Side-chain requirements for an antibody against an SCP2 domain-containing protein

The target is an SCP2 domain-containing protein from Bacillaceae, possibly a single domain of the full protein. The site addressed by the antibody Fv is mostly helical, with contributions from loops.

Target sequence: MDLDFFAEKMNNAHFIQPLLPNENLRIEFFVKNINKKSTLVLQKGNCHISSDDEFFHVQIIGEEKHFQDCFHSPIRLLQLVKLGAMEAKGSFRNILRIESLIQLCK

Starting Fv: VH: QVQLQQSGPRLVRPSQTLSLTCAISGDSVNTDLIAWSWIRQSPSRGLEWLGRTLYYYEWYNDYAVSVKSRITVNPDTSRNQFTLQLNSVTPEDTALYYCAREGFLTGVIVIWGQGTLVTVSS VL: QSALTQPASVSGSPGQSITISCTGTSSDIGADDFVSWYQQHPDKAPKVLLYEVSERASGVSSRFSGSKSGNTASLTISGLQAEDQADYHCSSITDSDITVFGGGTKLTVL

Here is the predicted structure of the unmutated complex.
């Protein structure tokens, strides 16, 4: 999972811009088997990895293997959550927003 | 150019079911992450969102707490339309009813039907 | 009894700026940034001005701006014009994924 590449791809894709919010949407990715947290900030024209990890709207938790599946296989984030392989915390709309962005970037 | 055309009765008697139809052109009722909503407006209550149907891999419905026990919103992919059914109506359900196209992720409503004034009276 | 509270009316003279507030509970408005603002002229359907607090809809003048602090969202109209005389409605999405509207504000341009 390469969040910098994901952010750059979203910033350069015209299809993505209508799905990006005007206000910052913060998603924490927690890779629990290696204890690594990264916060992705979504904003029109300015998706980036945050230098500040104190706040998030959505938290996505899983093992490294399942993050690879989520970003690089046909399986969707919500399917991984239903199977118990990953967790997603936050509003349903914001979780669907990040899922749809991941799918469009595959 | 998405357009919404409403149809249905303008007069409904108390205790009956209010049924309205919204026909969609320029889009599909099962377009991913687009919700199809009903909103009503009255002088005493202002704008009141009633409910939505949404397709994203499967159908989802949400309804306002105030009407949840009496409302159904149904998509019809074969006719490319969606319907409102509101059971057990009273004069308090008298309102101008709109159907609308809602961007689900943002909640924004850009496209509204023409409106149908429904009177609930004997 | 709307979930979101707006002033019943506001007024201003041409060229002035006015602000319309929209306040609710943390559950109704405070948790996320799903606030929209609609303008409604007599006998017309509402027309979206702003969504996601501050994003202007296509074709909407930059005279319309929005902000949110805690449980209160605000619509500001600068350079007030006669055509701005209308009803204004706020909306939000609650914790329960339902949409709620404010009671509406009648703007009179003097």
């Amino acid at each position: 999972m390469d969040l910098d590449f994901f952010a750059e791809k979203m910033n350069n894709a015209h299809f993505i811009q209508p799905l990006l919010p005007n206000e910052n949407l913060r998603i924490e990715f927690f890779v629990k088997n290696i204890n690594k947290k990264s916060t992705l900030v979504l904003q029109k024209g300015n998706c980036h990895i945050s230098s500040d990890d104190e706040f998030f709207h959505v938290q996505i938790i899983g093992e490294e293997k399942h993050f690879q599946d989520c970003f690089h296989s046909p399986i969707r984030l919500l399917q991984l959550v239903k199977l118990g392989a990953m967790e997603a915390k936050g509003s349903f709309r914001n979780i669907l927003r990040i899922e749809s962005l991941i799918q469009l970037c595959k | 150019q998405v357009q919404l055309q409403q149809s249905g009765p303008r007069l409904v008697r108390p205790s009956q079911t209010l049924s309205l139809t919204c026909a969609i052109s320029g889009d599909s009722v099962n377009t991913d992450l687009i919700a199809w909503s009903w909103i009503r407006q009255s002088p005493s209550r202002g704008l009141e969102w009633l409910g939505r149907t949404l397709y994203y891999y499967e159908w989802y419905n949400d309804y306002a707490v105030s009407v949840k026990s009496r409302i159904t919103v149904n998509p019809d992919t074969s006719r490319n339309q969606f319907t409102l059914q509101l059971n057990s109506v009273t004069p308090e359900d008298t309102a101008l009813y709109y159907c609308a196209r809602e961007g689900f992720l943002t909640g924004v409503i850009v496209i509204w039907g023409q409106g149908t004034l429904v009177t609930v009276s004997s | 009894q709307s979930a979101l509270t707006q002033p019943a009316s506001v007024s201003g003279s041409p060229g002035q700026s006015i602000t319309i507030s929209c306040t609710g509970t943390s559950s109704d408005i405070g948790a996320d940034d799903f606030v929209s603002w609609y303008q409604q002229h007599p006998d017309k359907a509402p027309k979206v001005l702003l969504y996601e607090v501050s994003e202007r809809a296509s074709g909407v003048s930059s005279r319309f701006s929005g902000s949110k602090s805690g449980n209160t969202a605000s619509l500001t109209i600068s350079g007030l014009q006669a055509e701005d005389q209308a009803d204004y409605h706020c909306s939000s999405i609650t914790d329960s994924d339902i949409t709620v509207f404010g009671g509406g504000t009648k703007l009179t341009v003097l």

Numbering is sequential along each chain and follows no antibody scheme. Binder residues carry the prefix VH or VL, and unprefixed residues belong to the target. All structures, and the effects judged from their interfaces, are computed rather than measured.

In the starting model, VH F104 lies against F92, R93 and L96, while VH E102 and VL D97 form salt bridges with R93. Each round edits the parent, meaning the best design so far.

Round 1. VH Y57E replaces a CDR-H2 tyrosine that rests against R76. Predicted binding is essentially unchanged, and the parent is kept. The glutamate forms a salt bridge with R76, suggesting that a charge pair and an aromatic contact are worth about the same here.

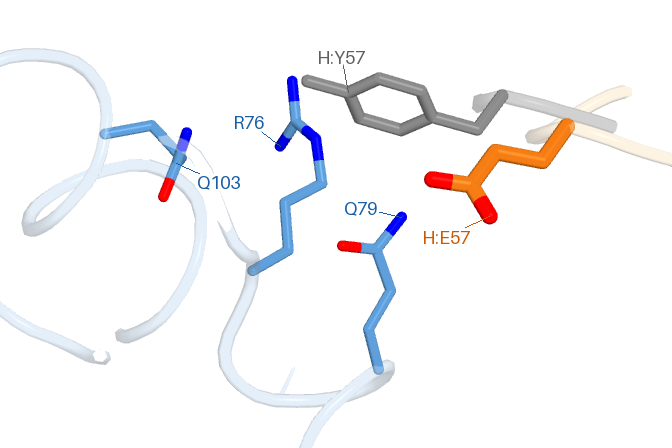
VH Y57E beside R76, Q79 and Q103, with the old side chain gray, the new one orange and target residues blue. Here and below, any dashes link polar atoms that lie close in one sampled model; the text follows the consensus of the predictions, so the two can differ.

Round 2. VL I93T alters a CDR-L3 isoleucine in contact with R93. The edit is computed to be favorable and is carried forward. Threonine preserves the contact and adds a hydrogen bond to R93. Its hydroxyl probably suits the charged arginine better than a purely nonpolar side chain does.

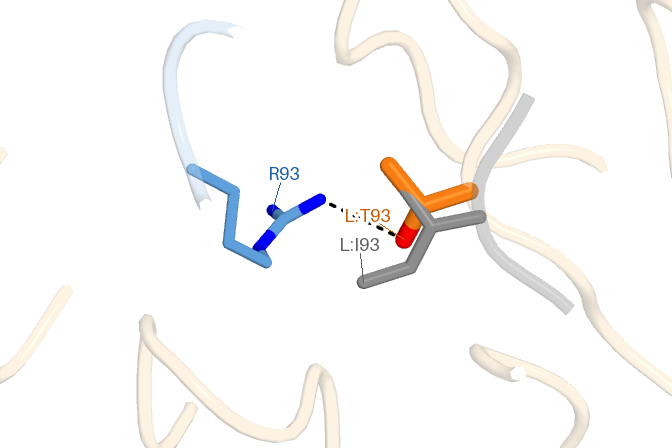
VL I93T beside R93.

Round 3. VH A35Q, VL F34Y and VL E55Q are made together. The alanine has no consistent target partner, the phenylalanine touches R93, and the glutamate hydrogen-bonds to N22. The set is predicted to weaken binding greatly and is discarded. In a shifted pose, VL Y34 bonds to the P18 backbone, neither glutamine finds a steady partner, and VH F104 loses its backbone hydrogen bond to R93. These losses may outweigh the new contacts.

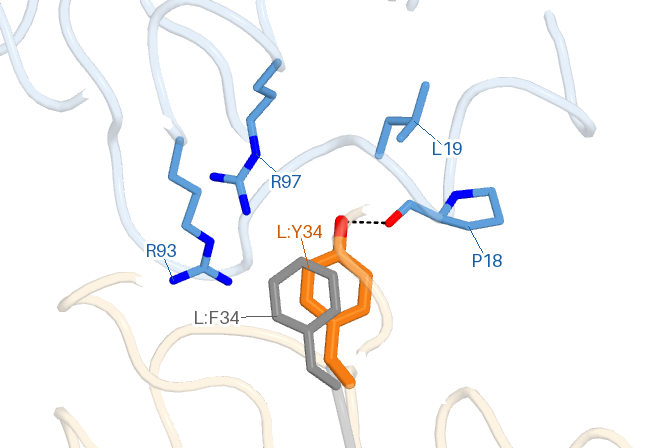
VL F34Y near P18, L19, R93 and R97, with the parent superimposed on the new pose.

Round 4. VH Y60L, VH F104T and VL T93D replace, respectively, a tyrosine against F92, a phenylalanine spanning F92, R93 and L96, and the threonine bonded to R93. This combination is predicted to strengthen binding and becomes the parent. VL D93 forms a salt bridge with R93, VH T104 retains the backbone bond to R93 and the L96 contact, and VH G103 gains its own backbone bond to R93. VH L60 only grazes F92. Better pairing of the arginine plausibly compensates for the lost aromatic packing, although no single edit can be credited.

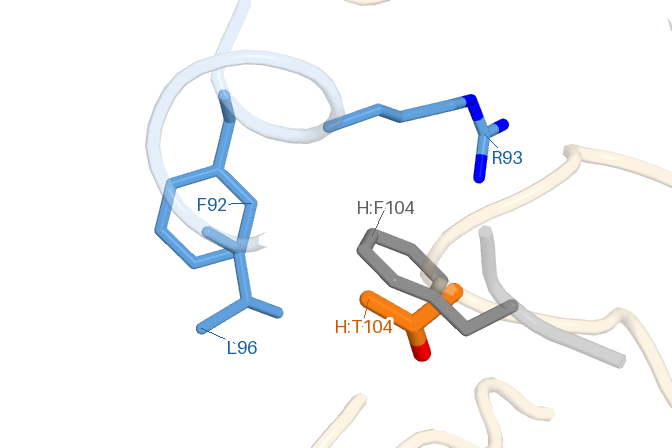
VH F104T beside F92, R93 and L96.

Round 5. VH T106K and VH G107R change CDR-H3 residues at the fringe of R93, while VL D93Y replaces the newly paired aspartate. The computed effect is strongly unfavorable, so the parent stands. No reliable pose emerges from which to read contacts. Adding positive charges and removing an acid near R93 would, however, be expected to repel it.

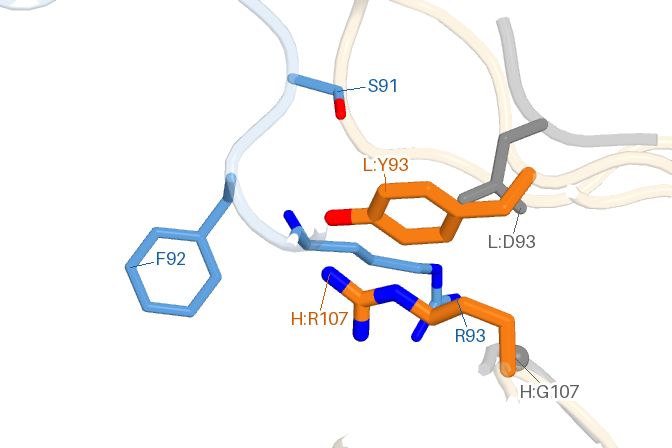
VL D93Y and VH G107R near S91, F92 and R93, with the variant superimposed on the parent's pose.

Round 6. VH Y57R, VL D32H and VL D93V alter a tyrosine touching R76 and Q79, an aspartate bonded to N94, and the aspartate paired with R93. Binding is predicted to weaken sharply, and the edits are dropped. VH R57 pairs with E99 but lies close to the positive R76, while VL H32 keeps the N94 bond. VL V93 touches R93 without offsetting its charge. Poorer electrostatics at both target arginines is a likely cause.

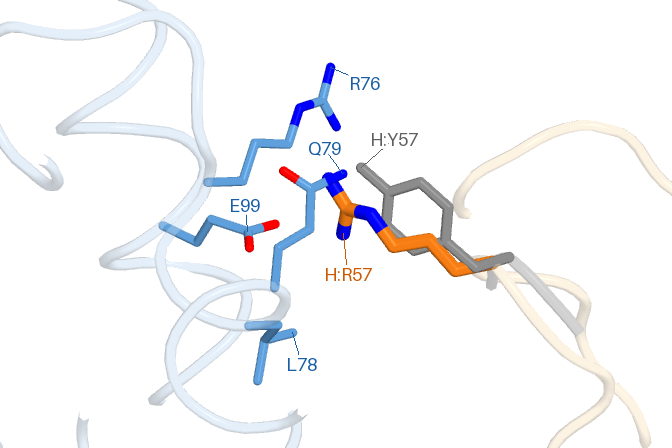
VH Y57R among R76, L78, Q79 and E99.

Round 7. VH G107W puts a large ring on a glycine that only skims R93. The substitution is computed to be unfavorable and is not retained. Tryptophan lies against R93 and L96, but the pose moves, and R93 loses its salt bridge to VH E102 and its bond to VH G103. The added bulk appears to displace polar interactions worth more than the packing it supplies.

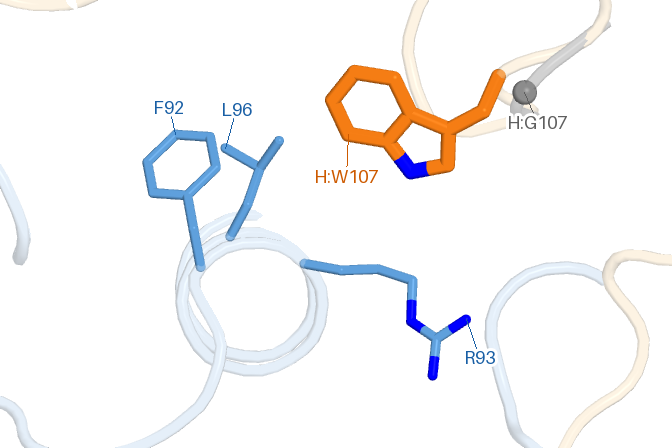
VH G107W near F92, R93 and L96, with the parent overlaid on the new pose.

Round 8. VH E102Y, VL D32L and VL S54K replace a salt-bridge partner of R93 and the hydrogen-bond partners of N94 and E23. Together they are predicted to weaken binding severely, leaving the parent in place. The variant cannot be positioned with confidence. Losing an acid beside R93 is a plausible cause, but it cannot be separated from the other changes.

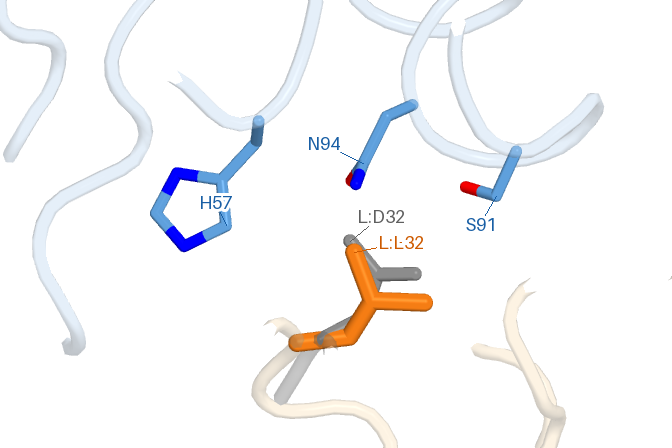
VL D32L near H57, S91 and N94, with the variant overlaid on the parent's pose.

Round 9. VH G107P and VL F34Y change the glycine bordering R93 and a phenylalanine against R93 and N94. The pair is computed to be roughly neutral and is not adopted. The pose shifts, with proline touching R93, tyrosine only brushing R97, and the VH G103 bond lost. New packing on F92, E99 and L78 may balance the losses.

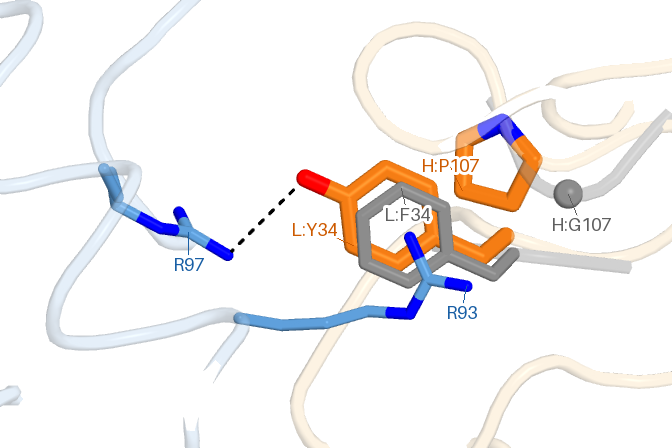
VL F34Y and VH G107P near R93 and R97, with the parent superimposed on the new pose.

Round 10. VH G107R revisits the glycine near R93, and VL D32S shortens the residue bonded to N94. The result is computed to be highly unfavorable, and the parent remains. The new arginine brings positive charge against R93, the VH E102 salt bridge disappears, and serine makes no lasting contact. Repulsion and the missing N94 bond may both contribute.

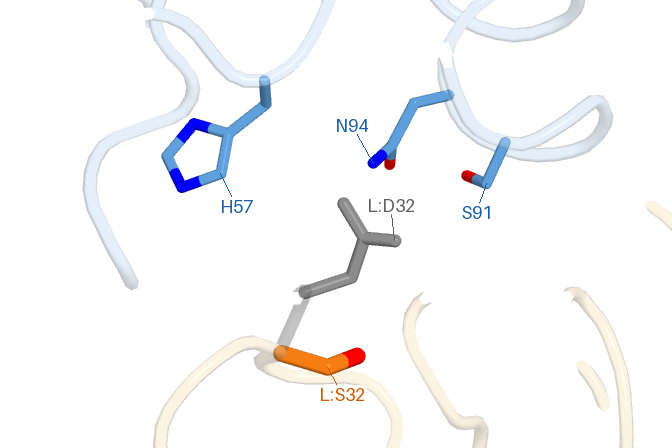
VL D32S near H57, S91 and N94.

Round 11. VH T104Q replaces the threonine that contacts L96 and bonds to R93 through its backbone, while VH G107E places an acid at the edge of R93. These edits are predicted to weaken binding and are set aside. Glutamine touches L19 in place of the former partners, and glutamate meets R93 without forming a salt bridge. Nearby negative charge seems insufficient to make up for the lost contacts.

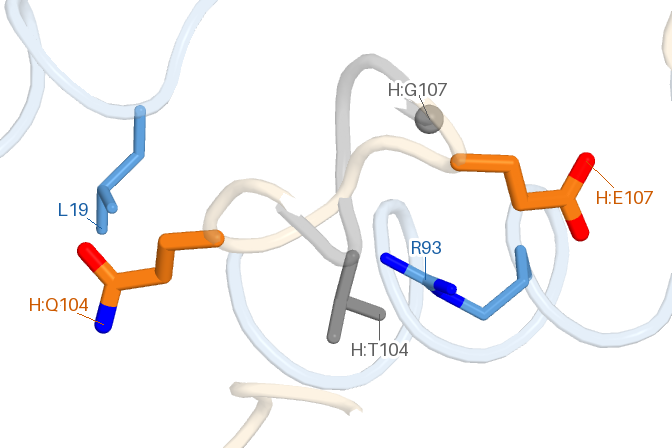
VH T104Q and VH G107E near L19 and R93, with the parent overlaid on the new pose.

Round 12. VH G103K, VL D32S and VL T99E alter the glycine whose backbone bonds to R93, the partner of N94, and a threonine marginally touching R93. Predicted binding is much weaker, so none is kept. VL E99 forms a salt bridge with R93, but neither lysine nor serine engages the target steadily. The extra charge pair apparently cannot repay the lost hydrogen bonds.

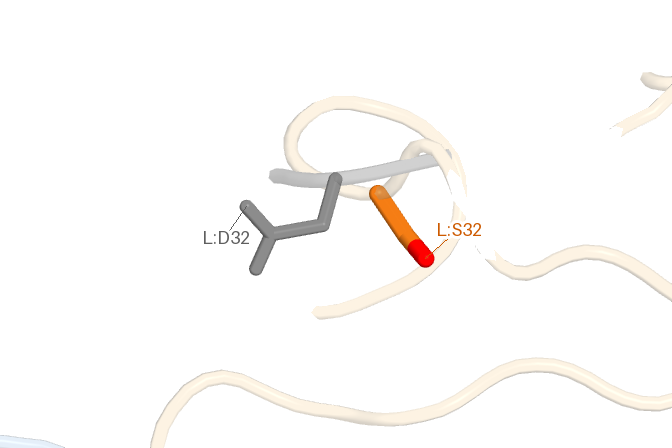
VL D32S, with the parent superimposed on the new pose and no target residue close enough to draw.

Round 13. VH L54I, VH Y57N and VH E102N change a leucine grazing F92, the tyrosine against R76 and Q79, and the glutamate paired with R93. The combination is computed to be markedly unfavorable and is rejected. With no dependable pose, contacts cannot explain the result, although, as in round 8, an acid serving R93 has been removed.

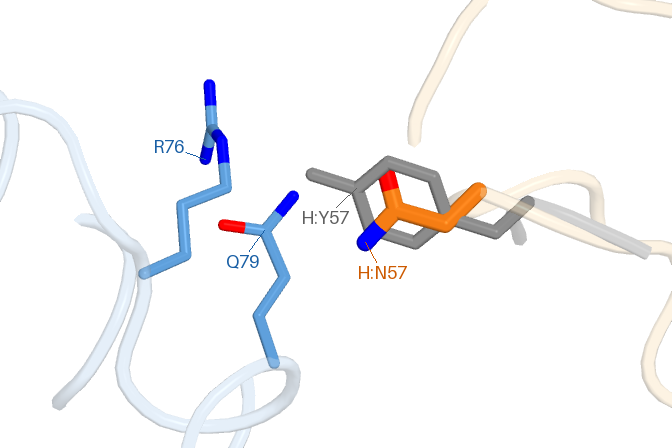
VH Y57N beside R76 and Q79.

Round 14. VH L60Y restores the original tyrosine where leucine scarcely reaches F92, and VL D32Y replaces the CDR-L1 aspartate bonded to N94. The pair is predicted to strengthen binding greatly and becomes the parent. VL Y32 lies on G90 and S91 and hydrogen-bonds to the S91 backbone. VH Y60 makes only glancing contacts, but VH E58 gains a salt bridge with R76 and VH Y57 reaches Q103. A ring may suit the small loop residues beside VL Y32, though the rearranged CDR-H2 contacts could also account for the gain.

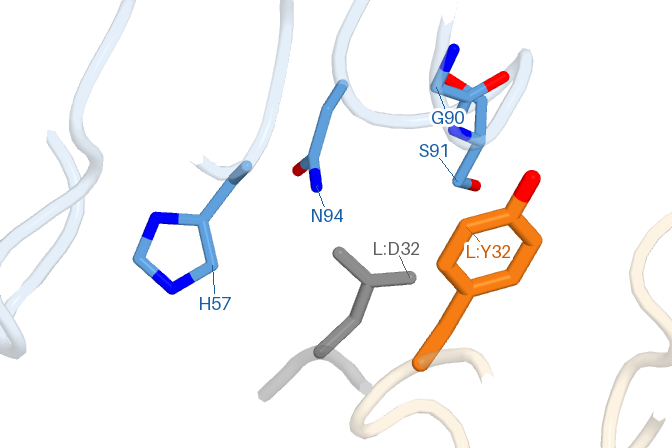
VL D32Y among H57, G90, S91 and N94.

Round 15. VL E52D shortens a CDR-L2 glutamate that only just reaches R97. The edit is computed to be unfavorable, and the parent is retained. Aspartate has no persistent target contact. The longer acid may provide useful attraction to R97, but so faint a contact explains the outcome only tentatively.

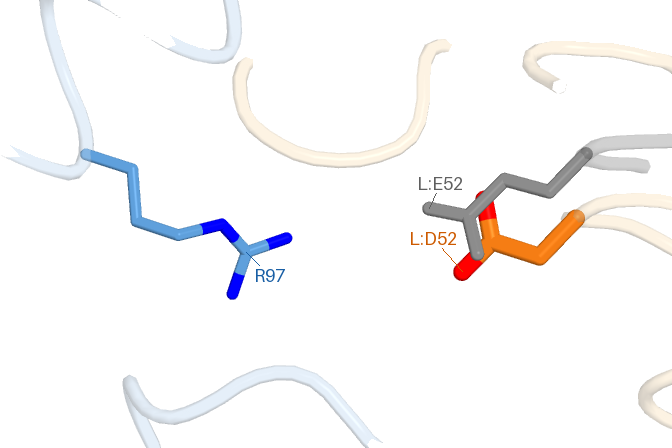
VL E52D near R97.

The best design overall comes from round 14 and is predicted, with a confidently modelled interface, to bind far more strongly than the start. Its net edits are VH F104T, VL D32Y and VL I93D.

Final Fv: VH: QVQLQQSGPRLVRPSQTLSLTCAISGDSVNTDLIAWSWIRQSPSRGLEWLGRTLYYYEWYNDYAVSVKSRITVNPDTSRNQFTLQLNSVTPEDTALYYCAREGTLTGVIVIWGQGTLVTVSS VL: QSALTQPASVSGSPGQSITISCTGTSSDIGAYDFVSWYQQHPDKAPKVLLYEVSERASGVSSRFSGSKSGNTASLTISGLQAEDQADYHCSSDTDSDITVFGGGTKLTVL

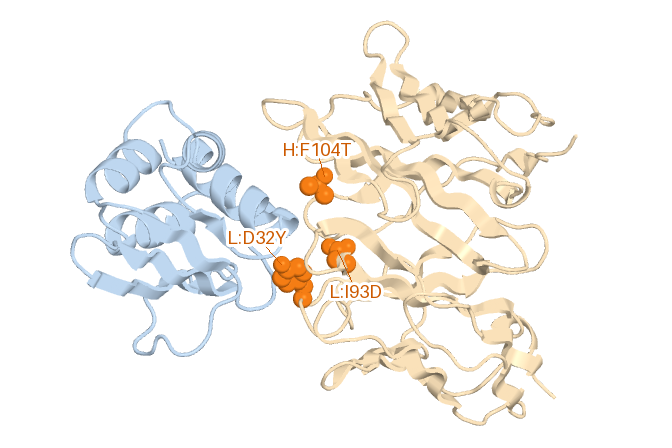
The whole final complex, with the target pale blue, the binder pale orange and side chains that differ from the start as orange spheres.

The predictions favor a binder organized around R93, with acids at VH E102 and VL D93 and backbone hydrogen bonds from VH G103 and VH T104. Around this polar center, VH L33 and VH L105 supply nonpolar contact with L96, and VL F34 lies against S91, R93 and N94. Tyrosine at VL 32, covering G90 and S91, is favored in combination with VH Y60. VH 57 accepts tyrosine or, in the starting background, glutamate beside R76, while VL 52 does better with glutamate than aspartate.

The predictions disfavor added positive charge near R93 or R76 and removal of the acids paired with R93, although that evidence comes from combined edits. VH 107 is best left as glycine: proline is tolerated alongside VL F34Y, but every variant carrying tryptophan, arginine or glutamate there is predicted to bind more weakly.